# Minibinder swaps against Histoplasma geranylgeranyl transferase type-2 subunit alpha

The target was the alpha subunit of geranylgeranyl transferase type-2 from Histoplasma.

Target sequence: MAKAELDYTTKMIGTNLSNFSAWHNRTQLILRLLDEQSASDEERKKMLDSELKLIHRALIDPYDQSLWFYHQNLMCTFDPALASGTMAPNLTDIERLEYLENEVEAITEMLDGEEDCKWIYQALISCGVVICRVKGVMSTEMKQRISGWVCELKRLDPLRQGRWLDLEASLNL

Starting binder sequence: SRRREMLKAALRYLVEEYAAGRKELNEYFDEMDAIIEELKEAGFSPEELKEFKLAARRLARIMAREPKKAEEALNELIDMLS

This is the structural model for those sequences.
Amino acid sequence: MAKAELDYTTKMIGTNLSNFSAWHNRTQLILRLLDEQSASDEERKKMLDSELKLIHRALIDPYDQSLWFYHQNLMCTFDPALASGTMAPNLTDIERLEYLENEVEAITEMLDGEEDCKWIYQALISCGVVICRVKGVMSTEMKQRISGWVCELKRLDPLRQGRWLDLEASLNL
Amino acid sequence: SRRREMLKAALRYLVEEYAAGRKELNEYFDEMDAIIEELKEAGFSPEELKEFKLAARRLARIMAREPKKAEEALNELIDMLS
Repeated sequence: MAKAELDYTTKMIGTNLSNFSAWHNRTQLILRLLDEQSASDEERKKMLDSELKLIHRALIDPYDQSLWFYHQNLMCTFDPALASGTMAPNLTDIERLEYLENEVEAITEMLDGEEDCKWIYQALISCGVVICRVKGVMSTEMKQRISGWVCELKRLDPLRQGRWLDLEASLNL
Repeated sequence: SRRREMLKAALRYLVEEYAAGRKELNEYFDEMDAIIEELKEAGFSPEELKEFKLAARRLARIMAREPKKAEEALNELIDMLS
């Protein structure tokens, strides 16, 4: 039942990358599936890996805000404060950092041919902030990375200049 | 080599099937992943595999946005197998 609904939403997503309704409901369907199967932590990680693969493929069009909303929901898995309600709540901090650094690399690759897409930079900043939260510190290297991404947002989205300045202040950049 | 010529033919067939709408985007990438595993077994470096992955992603985008450029982009991807 839940698997068939998940397979259907995967097919819908593969045929219509902008299907907001399918992405919106997908998190709840996955949680129901994993609960019904009494899924182990390893099975939950396999589901997470599968979902990351799917969203990276869908983001060949990175201008669809619904895809980034779903991506942000997946990233909650790596935030220790939010992880308990996610598909893989029992990741270690070492595993979370590994996933987050891989994610930063994957999102950075999306800039190939899409260097003016502000949504990509917002996602990079979000991942960087979560990395800092897991580590409990913002290193000089991470501060430089986040500052660079905010700089791109200021260039790409000048109408929201106040938002980006507030973000810089909140992060002590 | 014979293996590379078979991979080039498989690649062209895959792209033609995707462009015709007979394969979906997820199937396109599943079959591209299979080709990438064959390239890894054939000795392509991690850097070459990364470049191939990016080119396959660009081709999917070109087919959706600028289909007139798709044949040239496909030929560039095939040339990476030479």

All structures and binding changes described here were computed for each variant, not measured.

## Step 1: F29W

F29W was a predicted loss for binding. Phe29, on the binder's second helix, had rested against target Arg57 and Ile60, while the larger tryptophan kept only Arg57. Binder Ala60 and Arg61 gained contact with Ile60, but in this background that apparently did not make up for the change. The starting design remained the running best.

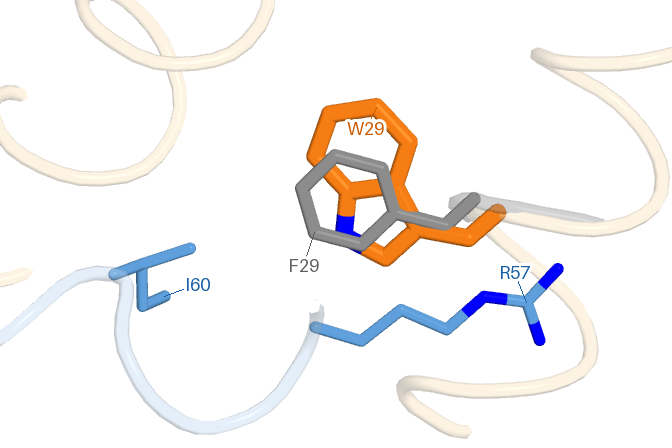
F29W is shown with the old side chain in gray, the new one in orange, and target Arg57 and Ile60 in blue. In every panel, a dashed line is a polar contact in that particular model; a bond that most other predictions lack is treated as absent in the text.

## Step 2: L25M, D33Y and R57N

The L25M, D33Y and R57N variant was predicted to bind far more weakly than the running best. It could not be placed reliably on the target, so only the old contacts offered clues.

Binder Leu25 had touched target Ile60, and binder Asp33 had formed a salt bridge with target Arg57. The binder's own Arg57, on its third helix, had lain against Ile60 and hydrogen-bonded to the backbone of target His56 and Leu59. Tyrosine removed the charge needed for the salt bridge, and asparagine may have been too short to reach that backbone. No single swap could be blamed, and none was kept.

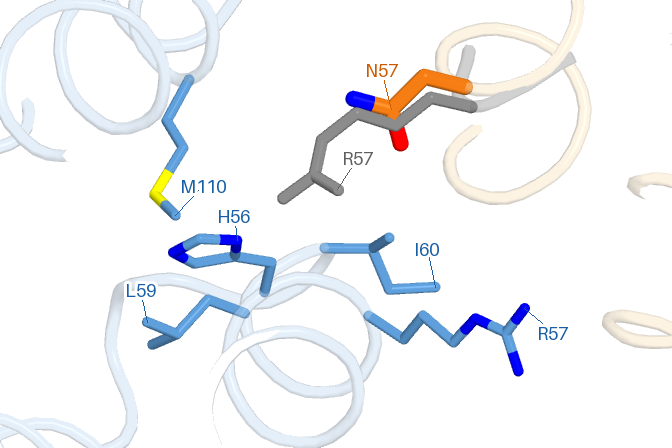
R57N is shown with target His56, Arg57, Leu59, Ile60 and Met110, with the variant laid onto the earlier design's pose.

## Step 3: K50P and R57E

There was reason to expect that K50P with R57E made binding much weaker. No trustworthy arrangement of the complex emerged. Binder Lys50 had lain against target Glu109 and paired with its charge, and a proline there would both remove that pairing and risk distorting the third helix. Glutamate at binder position 57 could not donate the hydrogen bonds that arginine had offered the target backbone. Either swap might have been enough to cause the loss, and both were dropped.

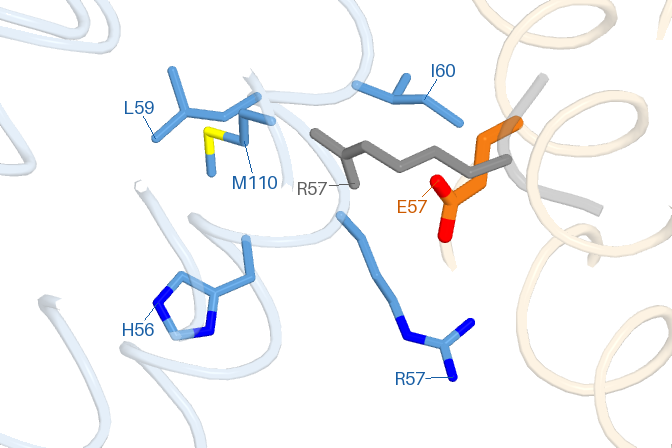
R57E is shown with target His56, Arg57, Leu59, Ile60 and Met110.

## Step 4: R57Y

R57Y, compared with the running best, produced about equivalent predicted binding. Tyrosine preserved the hydrogen bonds to the backbone of target His56 and Leu59, stayed against target Ile60, and added a bond to the Ile60 backbone. Binder Arg61 also reached that backbone, while binder Arg58 lost its close packing with target Asp112.

This suggested that reach and hydrogen bonding mattered more than positive charge at binder position 57. With no clear gain, the running best kept its arginine.

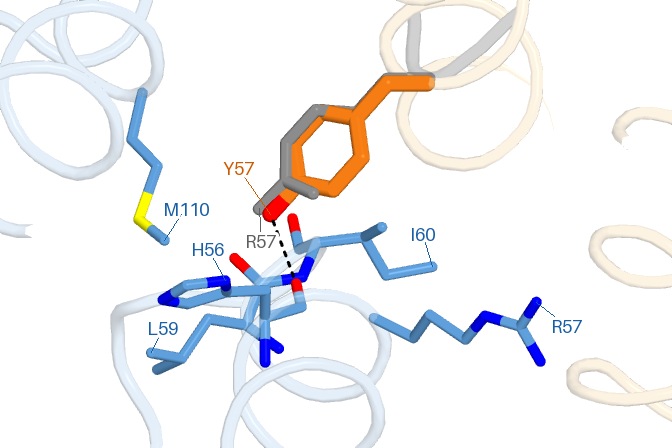
R57Y is shown with target His56, Arg57, Leu59, Ile60 and Met110.

## Step 5: K53R

As modelled, K53R was a gain for binding. Lys53, on the binder's third helix, had made no lasting contact with the target, whereas arginine formed a salt bridge with target Glu109. The charge was unchanged, so the benefit probably came from arginine's longer reach and its broad guanidinium group, which pairs well with a carboxylate. This variant became the running best.

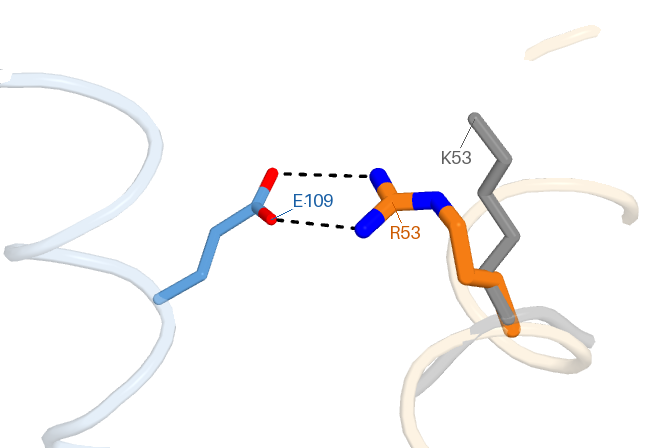
K53R is shown with target Glu109.

## Step 6: L25F, R58F and R61L

Together, L25F, R58F and R61L were a large predicted loss for binding. The variant's position on the target was left uncertain.

Binder Leu25 had touched target Ile60, and the two arginines had engaged an acidic target loop. Arg58 had paired with Asp112, while Arg61 had paired with Glu114 and hydrogen-bonded to the Asp112 backbone. Hydrophobic side chains could supply none of these polar contacts, which was a plausible cause, although the bulkier Phe25 may also have contributed. The swaps were discarded.

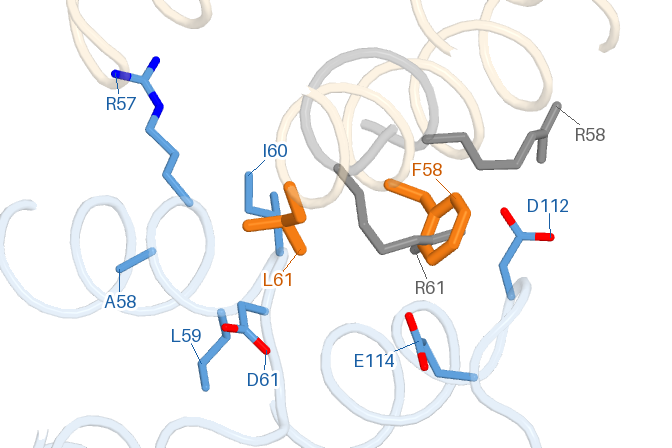
R61L and R58F are shown with target Arg57 through Asp61, Asp112 and Glu114, with the variant laid onto the earlier design's pose.

## Step 7: F29W, M32A and R61K

The F29W, M32A and R61K variant was predicted to bind more tightly than the running best. Binder Lys61 retained the salt bridge to target Glu114 and the hydrogen bond to the Asp112 backbone, and it also settled against target Ile60. Trp29 again touched only target Arg57, and binder position 32 had no persistent target contact before or after.

Nearby contacts shifted too. Binder Arg53 added a salt bridge to target Glu105, Leu54 met target Asp112, and Arg65 gained a hydrogen bond to the target Ile60 backbone while losing a salt bridge to target Asp61. Binder Leu25 left Ile60, and Asn26 lost its backbone hydrogen bond to target Arg57.

F29W alone had been unfavorable, so its effect may have depended on its surroundings, or the other swaps may have outweighed it. All three were carried forward in the new running best.

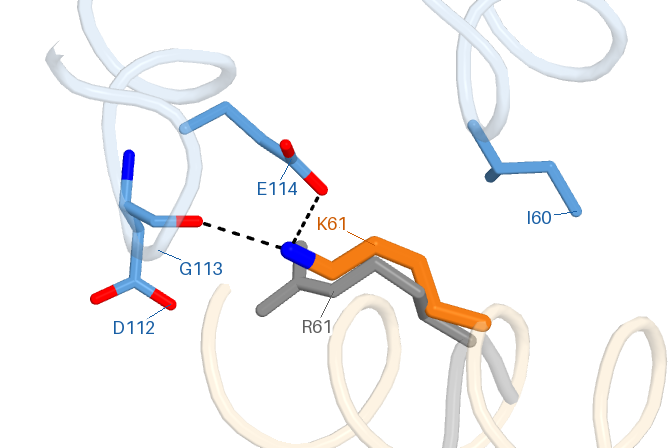
R61K is shown with target Ile60, Asp112, Gly113 and Glu114.

## Step 8: A60V

There was reason to expect that A60V made binding much weaker. Ala60, on the binder's third helix, had only grazed target Ile60, and valine made fuller contact. However, several recent gains disappeared: binder Arg53 lost target Glu105, Leu54 lost target Asp112, and Arg65 lost the target Ile60 backbone. With these particular neighbors, the added bulk may have nudged the helix away from its other partners. Ala60 stayed.

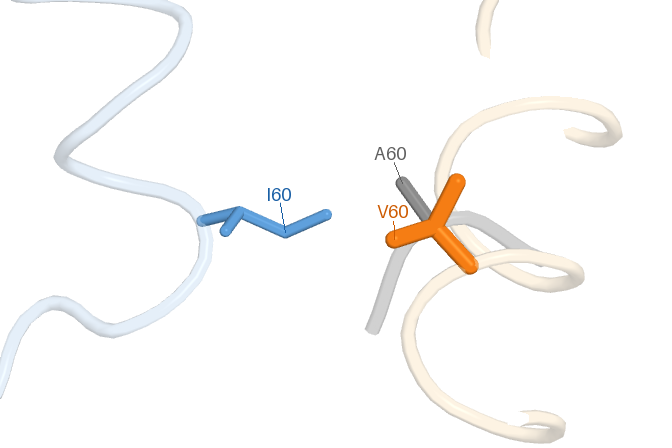
A60V is shown with target Ile60.

## Step 9: W29Y and D33Y

W29Y with D33Y, compared with the running best, produced far looser predicted binding. The complex had no dependable modelled geometry. Both old residues had engaged target Arg57 from the binder's second helix, Trp29 through packing and Asp33 through a salt bridge. The tyrosines offered a smaller ring at one position and no negative charge at the other, which probably loosened the hold on that arginine. Their effects could not be separated, and neither was kept.

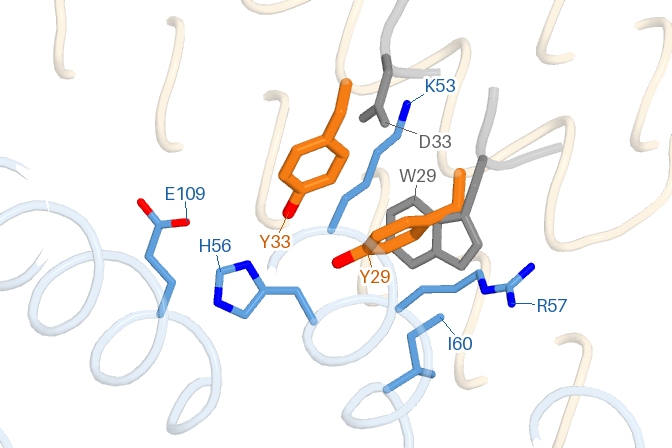
W29Y and D33Y are shown with target Lys53, His56, Arg57, Ile60 and Glu109.

## Step 10: W29E

Going by the prediction, W29E was a large loss for binding. The binder no longer had a well-defined place on the target. Glutamate might seem a natural partner for target Arg57, but binder Asp30 and Asp33 already supplied negative charge there. The result suggested that position 29 was more useful as a broad surface for the arginine to lie against. Trp29 was retained.

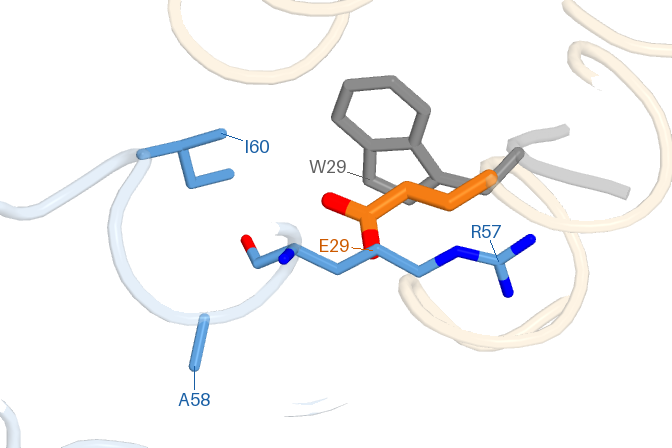
W29E is shown with target Arg57, Ala58 and Ile60, with the variant laid onto the earlier design's pose.

## Step 11: R53K, R58D and A64G

The combination of R53K, R58D and A64G was a large computed loss for binding. Its new contacts could not be read with confidence.

Binder Arg53 had bridged target Glu105 and Glu109, and returning to lysine undid an earlier favorable swap. Binder Arg58 had paired with target Asp112, which an aspartate would be expected to repel. Binder Ala64 had only brushed target Ile60, but glycine could have made the third helix less stable. Each swap was a plausible contributor, and all were dropped.

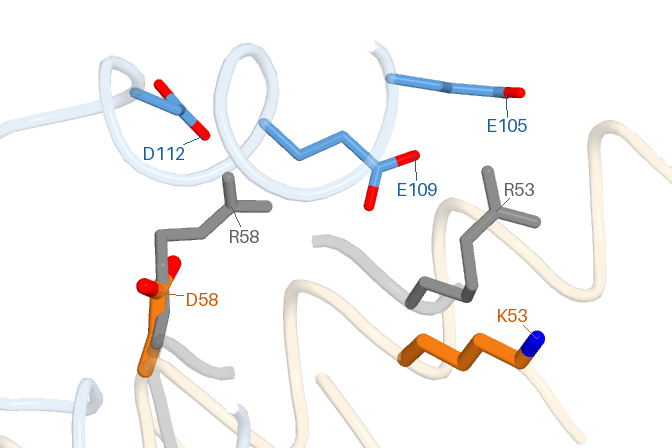
R53K and R58D are shown with target Glu105, Glu109 and Asp112.

## Step 12: L54I, A60V and L77I

The L54I, A60V and L77I variant was predicted to bind about as well as the running best. Binder Ile54 lay against target Glu109 and Asp112, as leucine had, and Val60 again made fuller contact with target Ile60. Position 77, on the binder's fourth helix, had no regular target contact with either side chain. Binder Asn26 lost its hydrogen bond to target Arg57.

The large penalty of A60V alone was absent, so one or both of the other swaps apparently offset it, though the contacts did not establish how. The running best was unchanged.

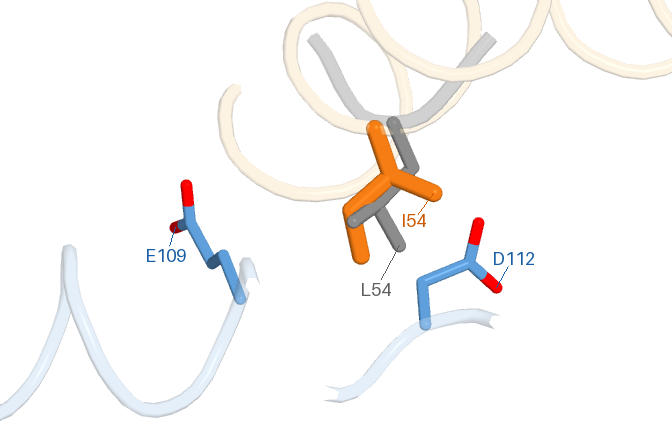
L54I is shown with target Glu109 and Asp112.

## Step 13: I78K

There was reason to expect that I78K made binding much weaker. Neither side chain at this position on the binder's fourth helix held a contact with the target. The hydrogen bond from binder Asn26 to target Arg57 was lost, but that had also happened in the previous, neutral step, so the contacts did not explain the result. A charge in place of a hydrophobic residue may have disturbed the binder's own packing. Ile78 stayed.

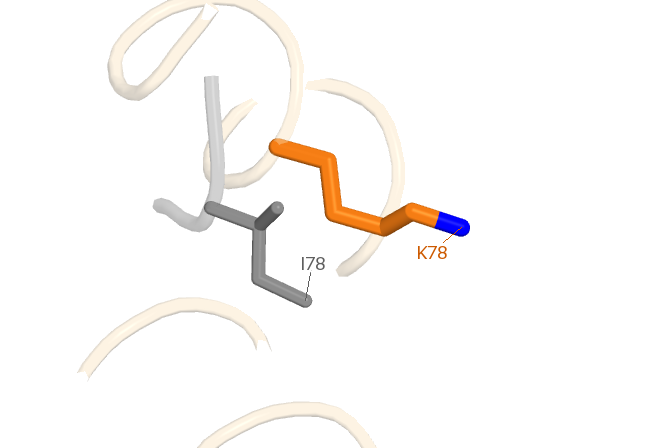
I78K is shown, with no target residue close enough to be drawn.

## Step 14: R53H, R57Y and K61F

R53H, R57Y and K61F, compared with the running best, produced far looser predicted binding. No reliable placement was found for the variant.

Histidine, shorter and mostly uncharged, was unlikely to replace binder Arg53's salt bridges to target Glu105 and Glu109. Phenylalanine could not reproduce binder Lys61's polar contacts with target Glu114 and the Asp112 backbone. Binder Arg57 had bonded to the target backbone and rested on target Ile60 and Met110. Tyrosine had been tolerated there earlier, which made the other two swaps the likelier causes, without proving it. None was kept.

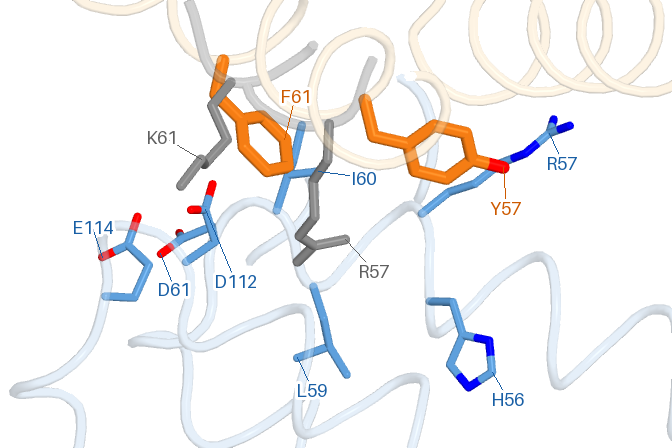
R57Y and K61F are shown with target His56, Arg57, Leu59, Ile60, Asp61, Asp112 and Glu114, with the variant laid onto the earlier design's pose.

## Step 15: E37A and L54I

As modelled, E37A with L54I was a gain for binding. The contacts gave no clear reason. Position 37, on the binder's second helix, had no lasting target contact in either form, and Ile54 touched target Glu109 and Asp112 just as leucine had. Alanine may have favored the helix, or isoleucine may have fitted subtly better, but neither swap was tried alone. Both entered the running best.

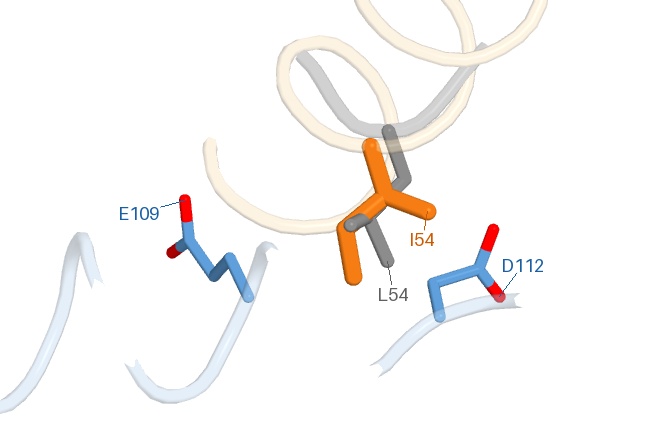
L54I is shown beside target Glu109 and Asp112.

## Step 16: P67I

P67I was a large predicted loss for binding. Neither residue at this binder loop position engaged the target directly. Even so, binder Ile54 lost its contact with target Glu109, and binder Arg65 lost both its hydrogen bond to the target Ile60 backbone and its salt bridge to target Glu114. Proline restricts backbone shape, so it may have helped the loop hold the preceding helix in position. Pro67 was retained.

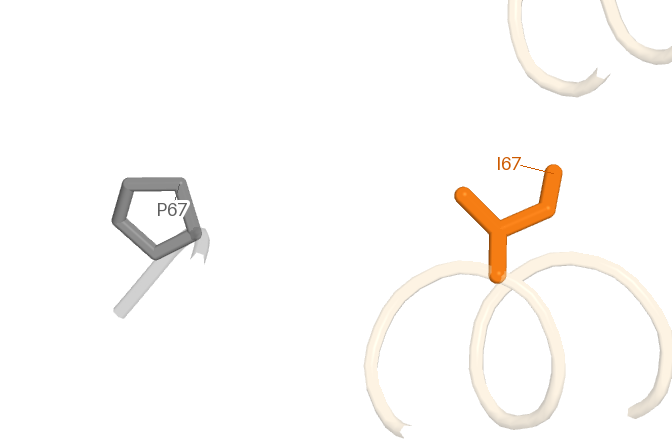
P67I is shown with the old binder laid onto the new pose and no target residue close enough to be drawn.

## The final design

The best design overall came from step 15 and carried F29W, M32A, E37A, K53R, L54I and R61K. It was predicted to bind far better than the starting design, and its interface was modelled with confidence.

Final binder sequence: SRRREMLKAALRYLVEEYAAGRKELNEYWDEADAIIAELKEAGFSPEELKEFRIAARRLAKIMAREPKKAEEALNELIDMLS

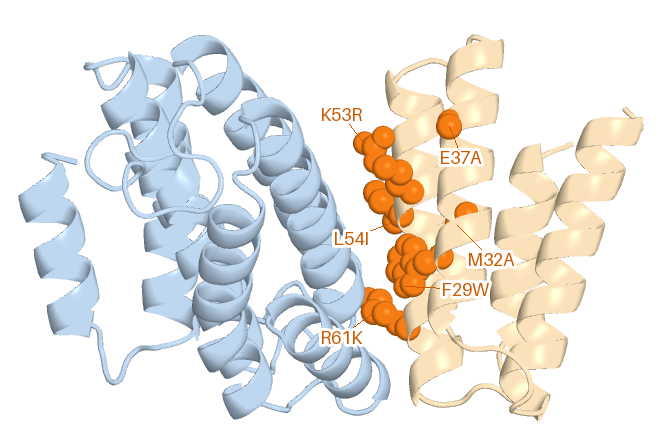
The whole final complex is shown with the target in pale blue, the binder in pale orange, and side chains that differ from the start as orange spheres.

## What the target wants from a binder

The predictions favored long, positively charged side chains along the binder's third helix, facing the target's acidic residues. Binder Arg53 paired with target Glu105 and Glu109, Arg58 with target Asp112, and Lys61 and Arg65 with target Glu114. Arginine over lysine at binder position 53 was the only gain traced to a single swap. Binder Lys50 and Ile54 added packing against the same acidic patch. At binder position 57, a long hydrogen-bond donor suited the backbone of target His56 and Leu59 while covering Ile60, with arginine and tyrosine about equal in the starting background.

On the second helix, the predictions favored surrounding target Arg57 with an aromatic ring at position 29 (phenylalanine or tryptophan, depending on context), the negative charges of Asp30 and Asp33, and a hydrogen bond from Asn26.

They disfavored glutamate at binder position 29, as well as combinations that removed or reversed the interface's paired charges or put proline or glycine into the third helix. Extra bulk at binder position 60 was tolerated only alongside other swaps. They also favored keeping binder Pro67 and Ile78, which had no steady contact with the target but may have maintained the shape that presented the interface.